Interviewer: The target is a DUF3224 domain-containing protein from Pseudoclavibacter. The site lies across its beta strands and adjoining loops, and the binder is a three-helix minibinder of 67 residues.

Target sequence: MRAESSFTIEAWDANGRAVGIETAAPLGGAFIVRAISGGDIEGRSEVLFAGAFNEKHGSGTYVAIDAFEGSIAGRTGTLAFWHANTVARGRPAAGGGVLHVVPDSGTGELTGASGTGEIIARGDDHTLVLQIEFDGADDVEIDGEVFAGEVEAGSSKSEA

Starting binder: NKKNKKIKKKVKKLIKEYFKLKKKNKGKDPKLEEKIRELWSILMYFMFQDQDLLEFFLKEYRKYEKQ

How is each variant judged?

Designer: Against the template, meaning the best design so far. All structures and outcomes are computed, and none is confirmed by experiment.

Interviewer: Is the p.Phe48Gly variant a stronger binder?

Designer: No, it is predicted to be weaker. In helix 2, binder Phe48 rests against target Phe49, Phe53, Gly60, Thr61 and Tyr62. With glycine, no reliable binding arrangement emerges. Removing the ring probably costs hydrophobic packing, and glycine may also loosen the helix.

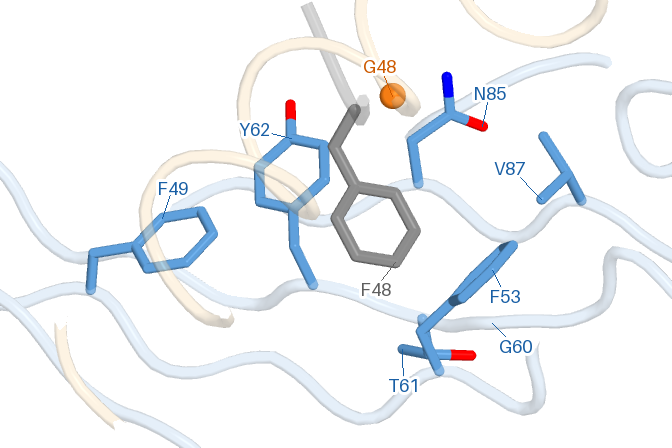
The p.Phe48Gly edit, with the old side chain gray, the new residue orange, and target residues including Phe49, Phe53 and Tyr62 blue. In every panel, a dashed line is a polar contact in that particular model; the text follows the consensus of the predictions, so the two can differ.

Interviewer: Would you expect p.Lys23Arg/p.Met44Leu to destabilise the complex?

Designer: No, predicted stability stays about the same, so the template stands. Binder position 23, in helix 1, has no lasting contact either way. In helix 2, leucine keeps methionine's contacts with target Gly28, Phe49, Gly51 and Phe53, but not Ala52. Binder Phe48 also loses target Phe49, and binder Asp50 releases target His126, apparently at little cost.

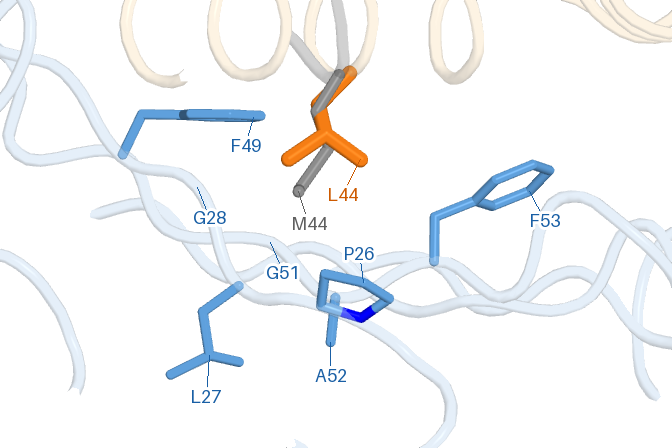
The p.Met44Leu edit beside target Gly28, Phe49, Ala52 and Phe53.

Interviewer: Does p.Lys5Arg/p.Gln49Met give the target a stronger partner?

Designer: Yes, a far stronger one in the prediction, and it becomes the template. At the end of helix 2, binder Gln49 has a backbone hydrogen bond to target His126, whereas methionine lies against target Tyr62 and Ile119. The binder shifts, bringing its Ile7 onto target Ile9, Glu10 and Trp12. Position 5, in helix 1, makes no steady contact before or after. New hydrophobic packing is a plausible cause, though the edits' effects are not separated.

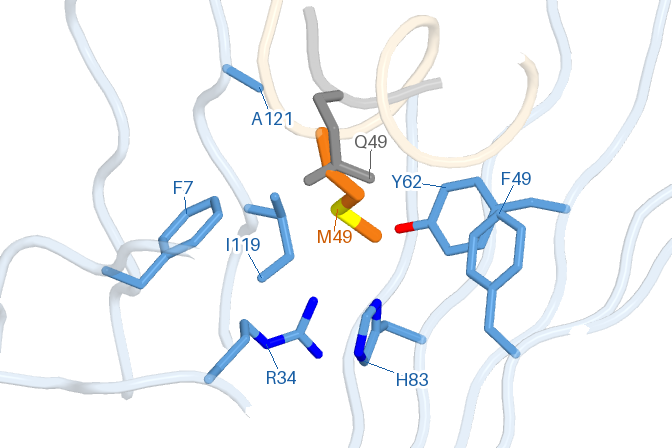
The p.Gln49Met edit near target Tyr62, His83 and Ile119.

Interviewer: I'm worried p.Arg37Lys/p.Phe48Ile might wreck binding. Should I be?

Designer: Yes, binding is predicted to worsen greatly. At binder position 37, in helix 2, lysine loses arginine's contact with target Ala18. Isoleucine keeps phenylalanine's neighbours and adds target Phe53 and Asn85, but the binder moves, and its Ile7 and Lys10 lose interactions with target Trp12. A branched side chain may replace the flat ring poorly, though either edit could contribute.

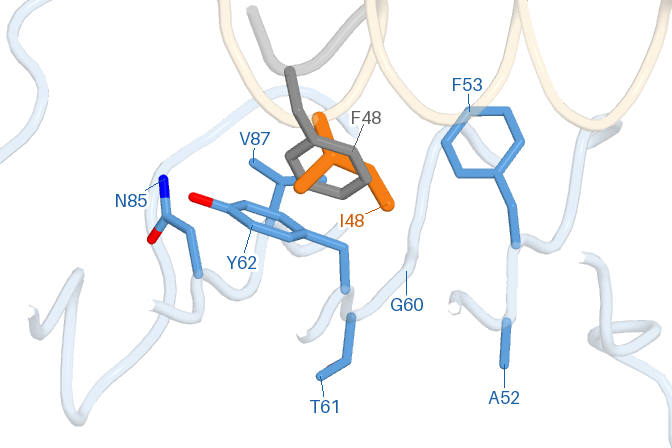
The p.Phe48Ile edit among target Phe53, Tyr62, Asn85 and Val87.

Interviewer: Would the p.Tyr45Phe variant outcompete the template?

Designer: No, it is expected to lose. Either ring at this helix 2 position contacts target Ile9, Ile32 and Phe49, but only tyrosine has a hydroxyl to hydrogen bond with target Arg34. That bond probably helps position the binder, which shifts here and draws its Ile7 off the target.

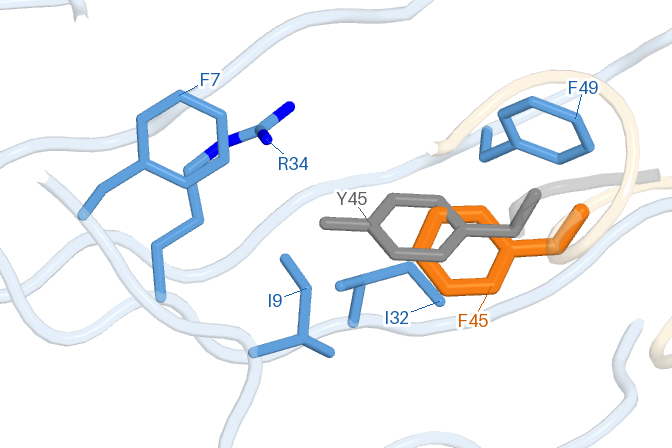
The p.Tyr45Phe edit with target Ile9, Ile32, Arg34 and Phe49.

Interviewer: Is the p.Met49Leu variant a stronger binder?

Designer: No, it is modelled as weaker. Leucine meets target Phe7 and His126 instead of Tyr62 and Ile119, and binder Ile7 again loses its contacts as the binder moves. Hydrophobicity alone seems insufficient here, perhaps because leucine branches where methionine is slender and flexible.

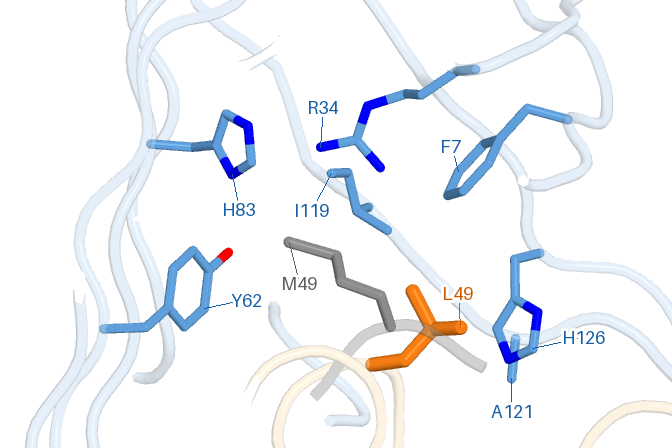
The p.Met49Leu edit amid target Phe7, Tyr62, Ile119 and His126.

Interviewer: Would you expect p.Arg37Lys alone to destabilise the complex?

Designer: Yes, the complex is predicted to be less stable. Arginine rests on target Ala18, which lysine only grazes, so arginine's reach and broad tip may matter. The loss is smaller than with p.Arg37Lys/p.Phe48Ile, suggesting that the isoleucine adds its own penalty there.

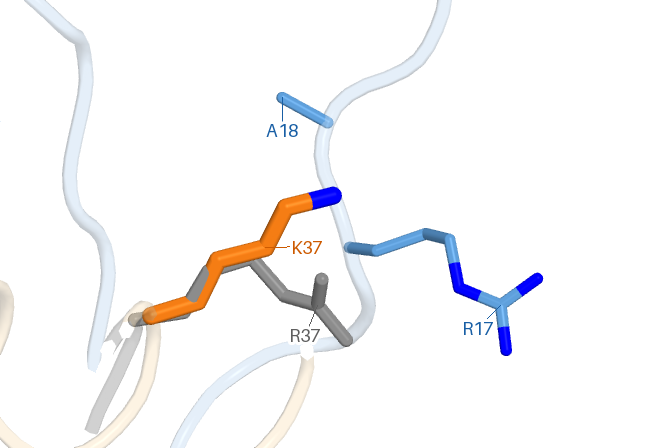
The p.Arg37Lys edit next to target Arg17 and Ala18.

Interviewer: Does p.Met47Leu give the target a stronger partner?

Designer: Yes, it is predicted to be stronger, and it becomes the template. Both side chains reach from helix 2 to target Phe53, so that contact doesn't explain the gain. The binder resettles, with its Asn4 touching target Thr8 and hydrogen bonding to the backbones of target Phe7 and Asp124, while some contacts with target Trp12 go. Leucine may act indirectly by favouring this placement.

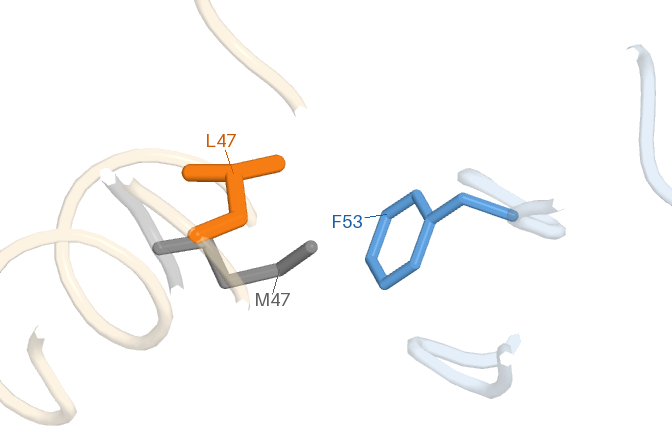
The p.Met47Leu edit beside target Phe53.

Interviewer: Should I worry that p.Met44Leu/p.Leu47Ile might wreck binding?

Designer: No, it seems to leave predicted binding alone, and the template stays. Binder Leu44 covers the same patch as methionine, and binder Ile47 still meets target Phe53. Binder Phe48 loses target Phe49, but both edited positions appear to accept similarly sized hydrophobic side chains.

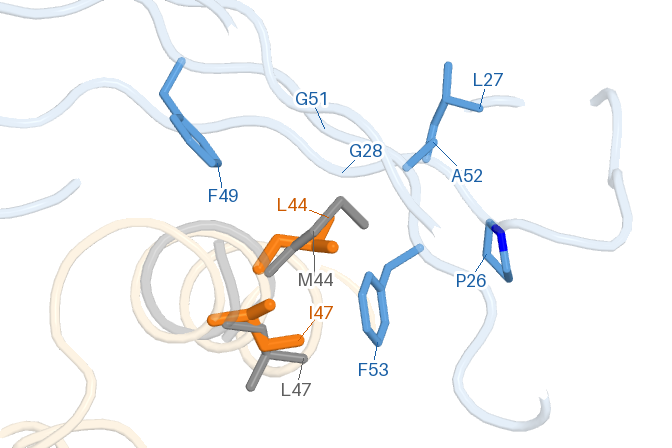
The p.Met44Leu/p.Leu47Ile edits with target Gly28, Phe49, Gly51 and Phe53.

Interviewer: Would the p.Asn4Ile/p.Lys10Tyr variant outcompete the template?

Designer: No, the prediction suggests it would lose. In helix 1, Ile4 touches target Thr8, Asp124 and His126, but its nonpolar side chain cannot make asparagine's hydrogen bonds to the target backbone. Binder Tyr10 lies on target Trp12 as lysine does, while binder Ile7 leaves that ring. The missing bonds are a likely cause, though tyrosine may share the blame.

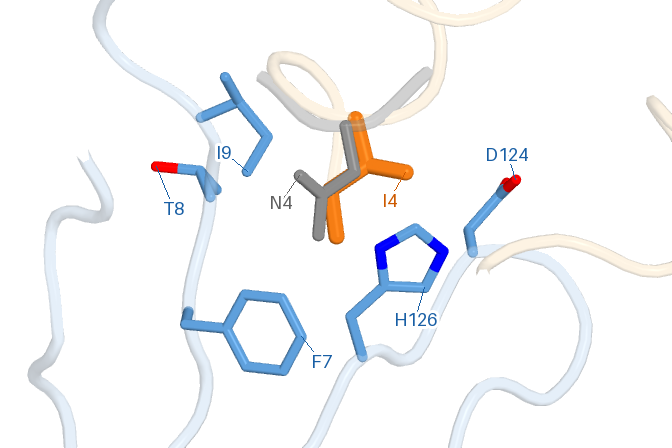
The p.Asn4Ile edit near target Phe7, Thr8, Asp124 and His126.

Interviewer: Is the p.Tyr18Phe/p.Phe46Met variant a stronger binder?

Designer: No, it is computed to be much weaker. In helix 1, removing the hydroxyl of Tyr18 removes its hydrogen bond to target Glu55. In helix 2, Phe46 sits against target Ile9 and Trp12, whereas methionine merely brushes target His126. A polar bond and aromatic packing vanish together, so their separate costs are unknown.

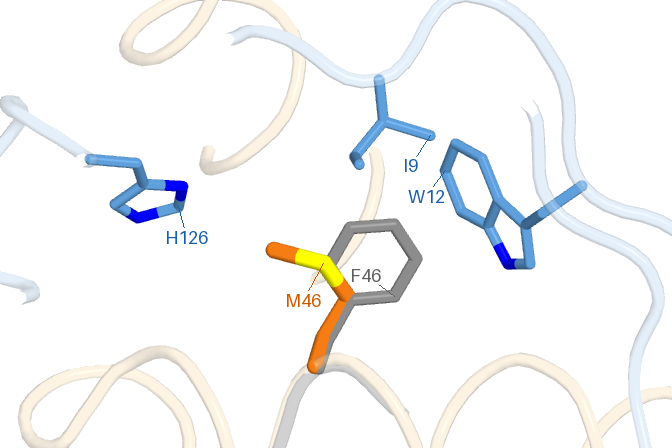
The p.Phe46Met edit with target Ile9, Trp12 and His126.

Interviewer: Would you expect p.Leu47Ile alone to destabilise the complex?

Designer: No, modelled stability is about the same. Isoleucine keeps leucine's contact with target Phe53, although binder Ile7 slips off target Trp12. Either isomer seems to suit the Phe53 ring, and the template keeps leucine.

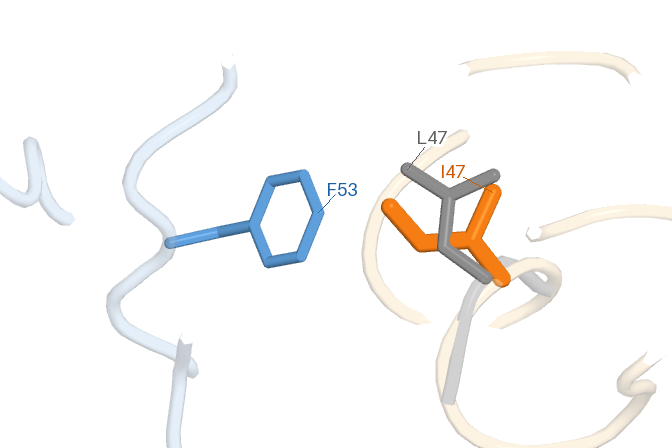
The p.Leu47Ile edit beside target Phe53.

Interviewer: Does p.Gly27Asn give the target a stronger partner?

Designer: No, an equivalent one by prediction, so it is not carried forward. This position is in the loop between binder helices 1 and 2, where neither residue holds a target contact, which probably explains the indifference.

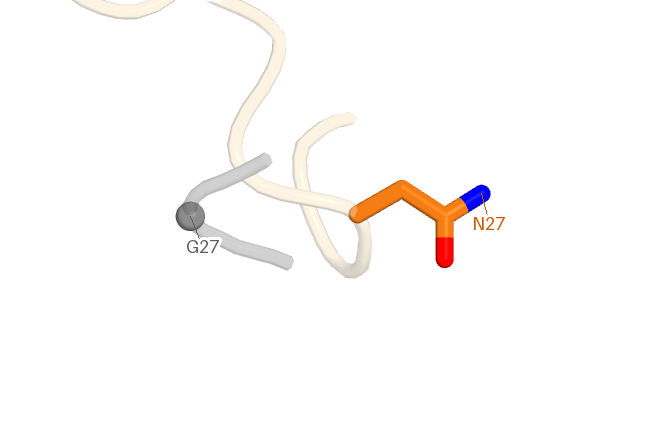
The p.Gly27Asn edit, with the old binder overlaid on the new pose and no target residue close enough to draw.

Interviewer: I'm worried p.Met49Gln/p.Tyr61Arg might wreck binding. Should I be?

Designer: No, predicted binding holds about level, and the template is unchanged. Glutamine trades methionine's packing against target Tyr62 for glancing contacts with target Tyr62, Ile119, Ala121 and His126. In helix 3, Arg61 keeps tyrosine's contacts with target Glu55 and Lys56 and adds a salt bridge to Glu55. That bridge may offset a loss, or methionine may matter little in this template.

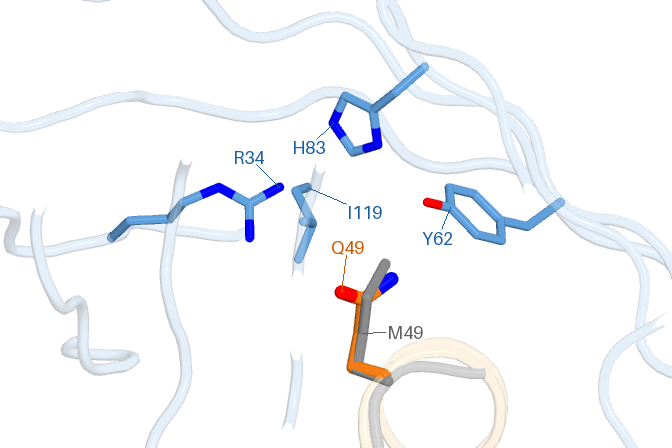
The p.Met49Gln edit near target Arg34, Tyr62, His83 and Ile119.

Interviewer: Would the p.Glu65Gln variant outcompete the template?

Designer: Plausibly not; they are predicted to be evenly matched, and glutamate stays. Near the end of helix 3, Glu65 only skims target Lys56, and glutamine makes no lasting contact. The opposite charges apparently contribute little at this edge.

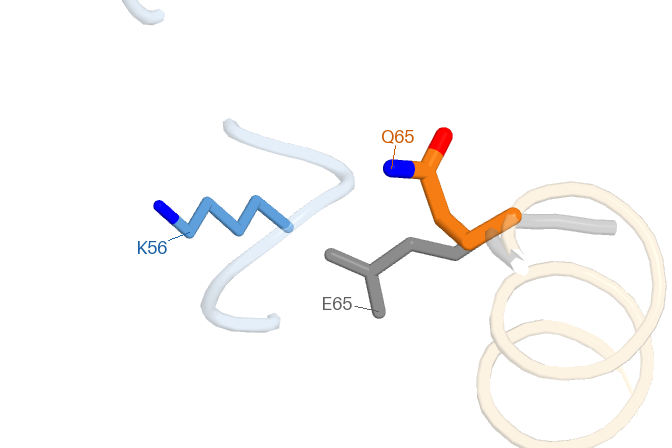
The p.Glu65Gln edit near target Lys56.

Interviewer: Is the p.Ile7Met/p.Tyr18Arg variant a stronger binder?

Designer: No, it is predicted to be far weaker. Methionine loses isoleucine's hold on target Ile9 and Trp12, while arginine replaces tyrosine's hydrogen bond to target Glu55 with a salt bridge. Binder Asn4 also loses its bonds to the target backbone. The start of helix 1 seems to lose much of its grip, though neither edit can be singled out.

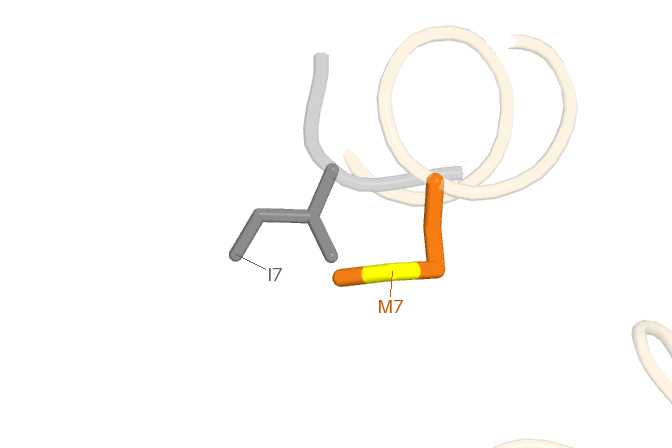
The p.Ile7Met edit, with the old binder overlaid on the new pose and no target residue within drawing range.

Interviewer: Would you expect p.Phe19Lys to destabilise the complex?

Designer: Yes, predicted stability falls sharply. In helix 1, Phe19 only grazes target Glu55, and lysine has no steady contact, so direct contacts don't explain it. Elsewhere, binder Ile7 loses target Trp12 and binder Met44 loses target Gly28. The ring may support the binder's own helix packing, which a charged residue could disturb.

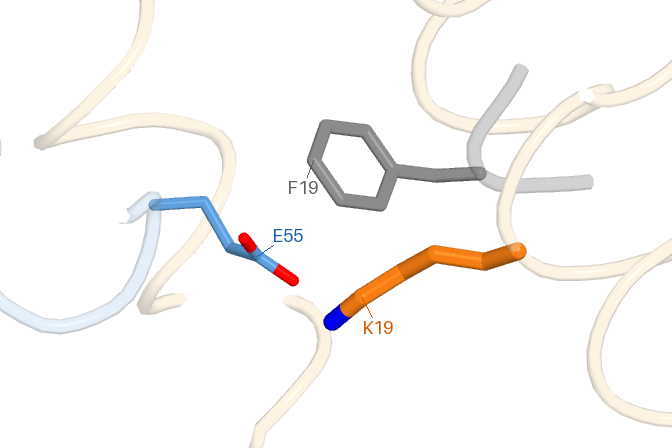
The p.Phe19Lys edit near target Glu55.

Interviewer: Which design is best overall?

Designer: The one carrying p.Lys5Arg/p.Met47Leu/p.Gln49Met. It is predicted to bind far better than the start, with a confidently modelled interface in which binder Arg5 and Lys8 form salt bridges to target Asp124.

Final binder: NKKNRKIKKKVKKLIKEYFKLKKKNKGKDPKLEEKIRELWSILMYFLFMDQDLLEFFLKEYRKYEKQ

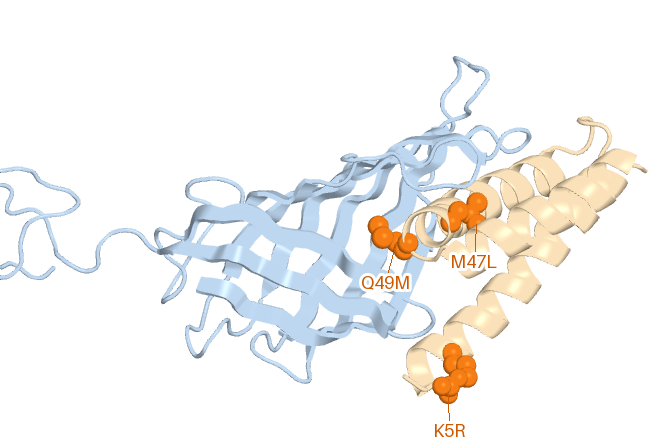
The whole final complex, with the target pale blue, the binder pale orange and the side chains that differ from the start as orange spheres.

Interviewer: What does this target want from a binder?

Designer: The predictions favour a largely hydrophobic helix 2 laid across the strands. They prefer phenylalanine at binder position 48, against target Phe53 and Tyr62, and tyrosine at 45, whose hydroxyl reaches target Arg34. Binder position 47 does better with leucine or isoleucine than methionine, and 44 accepts methionine or leucine. At binder position 49 methionine beats leucine, with glutamine tolerated alongside binder Arg61, and at 37 arginine beats lysine. Binder Trp40 and Ser41 hydrogen bond to the target backbone, though no variant tests them.

Around that core, paired edits suggest keeping binder Ile7 and Phe46 on target Ile9 and Trp12, binder Asn4 bonded to the target backbone, and binder Tyr18 bonded to target Glu55. The predictions disfavour stripping the central aromatic rings, removing those hydrogen-bonding groups, or putting lysine in place of binder Phe19, however little it touches the target.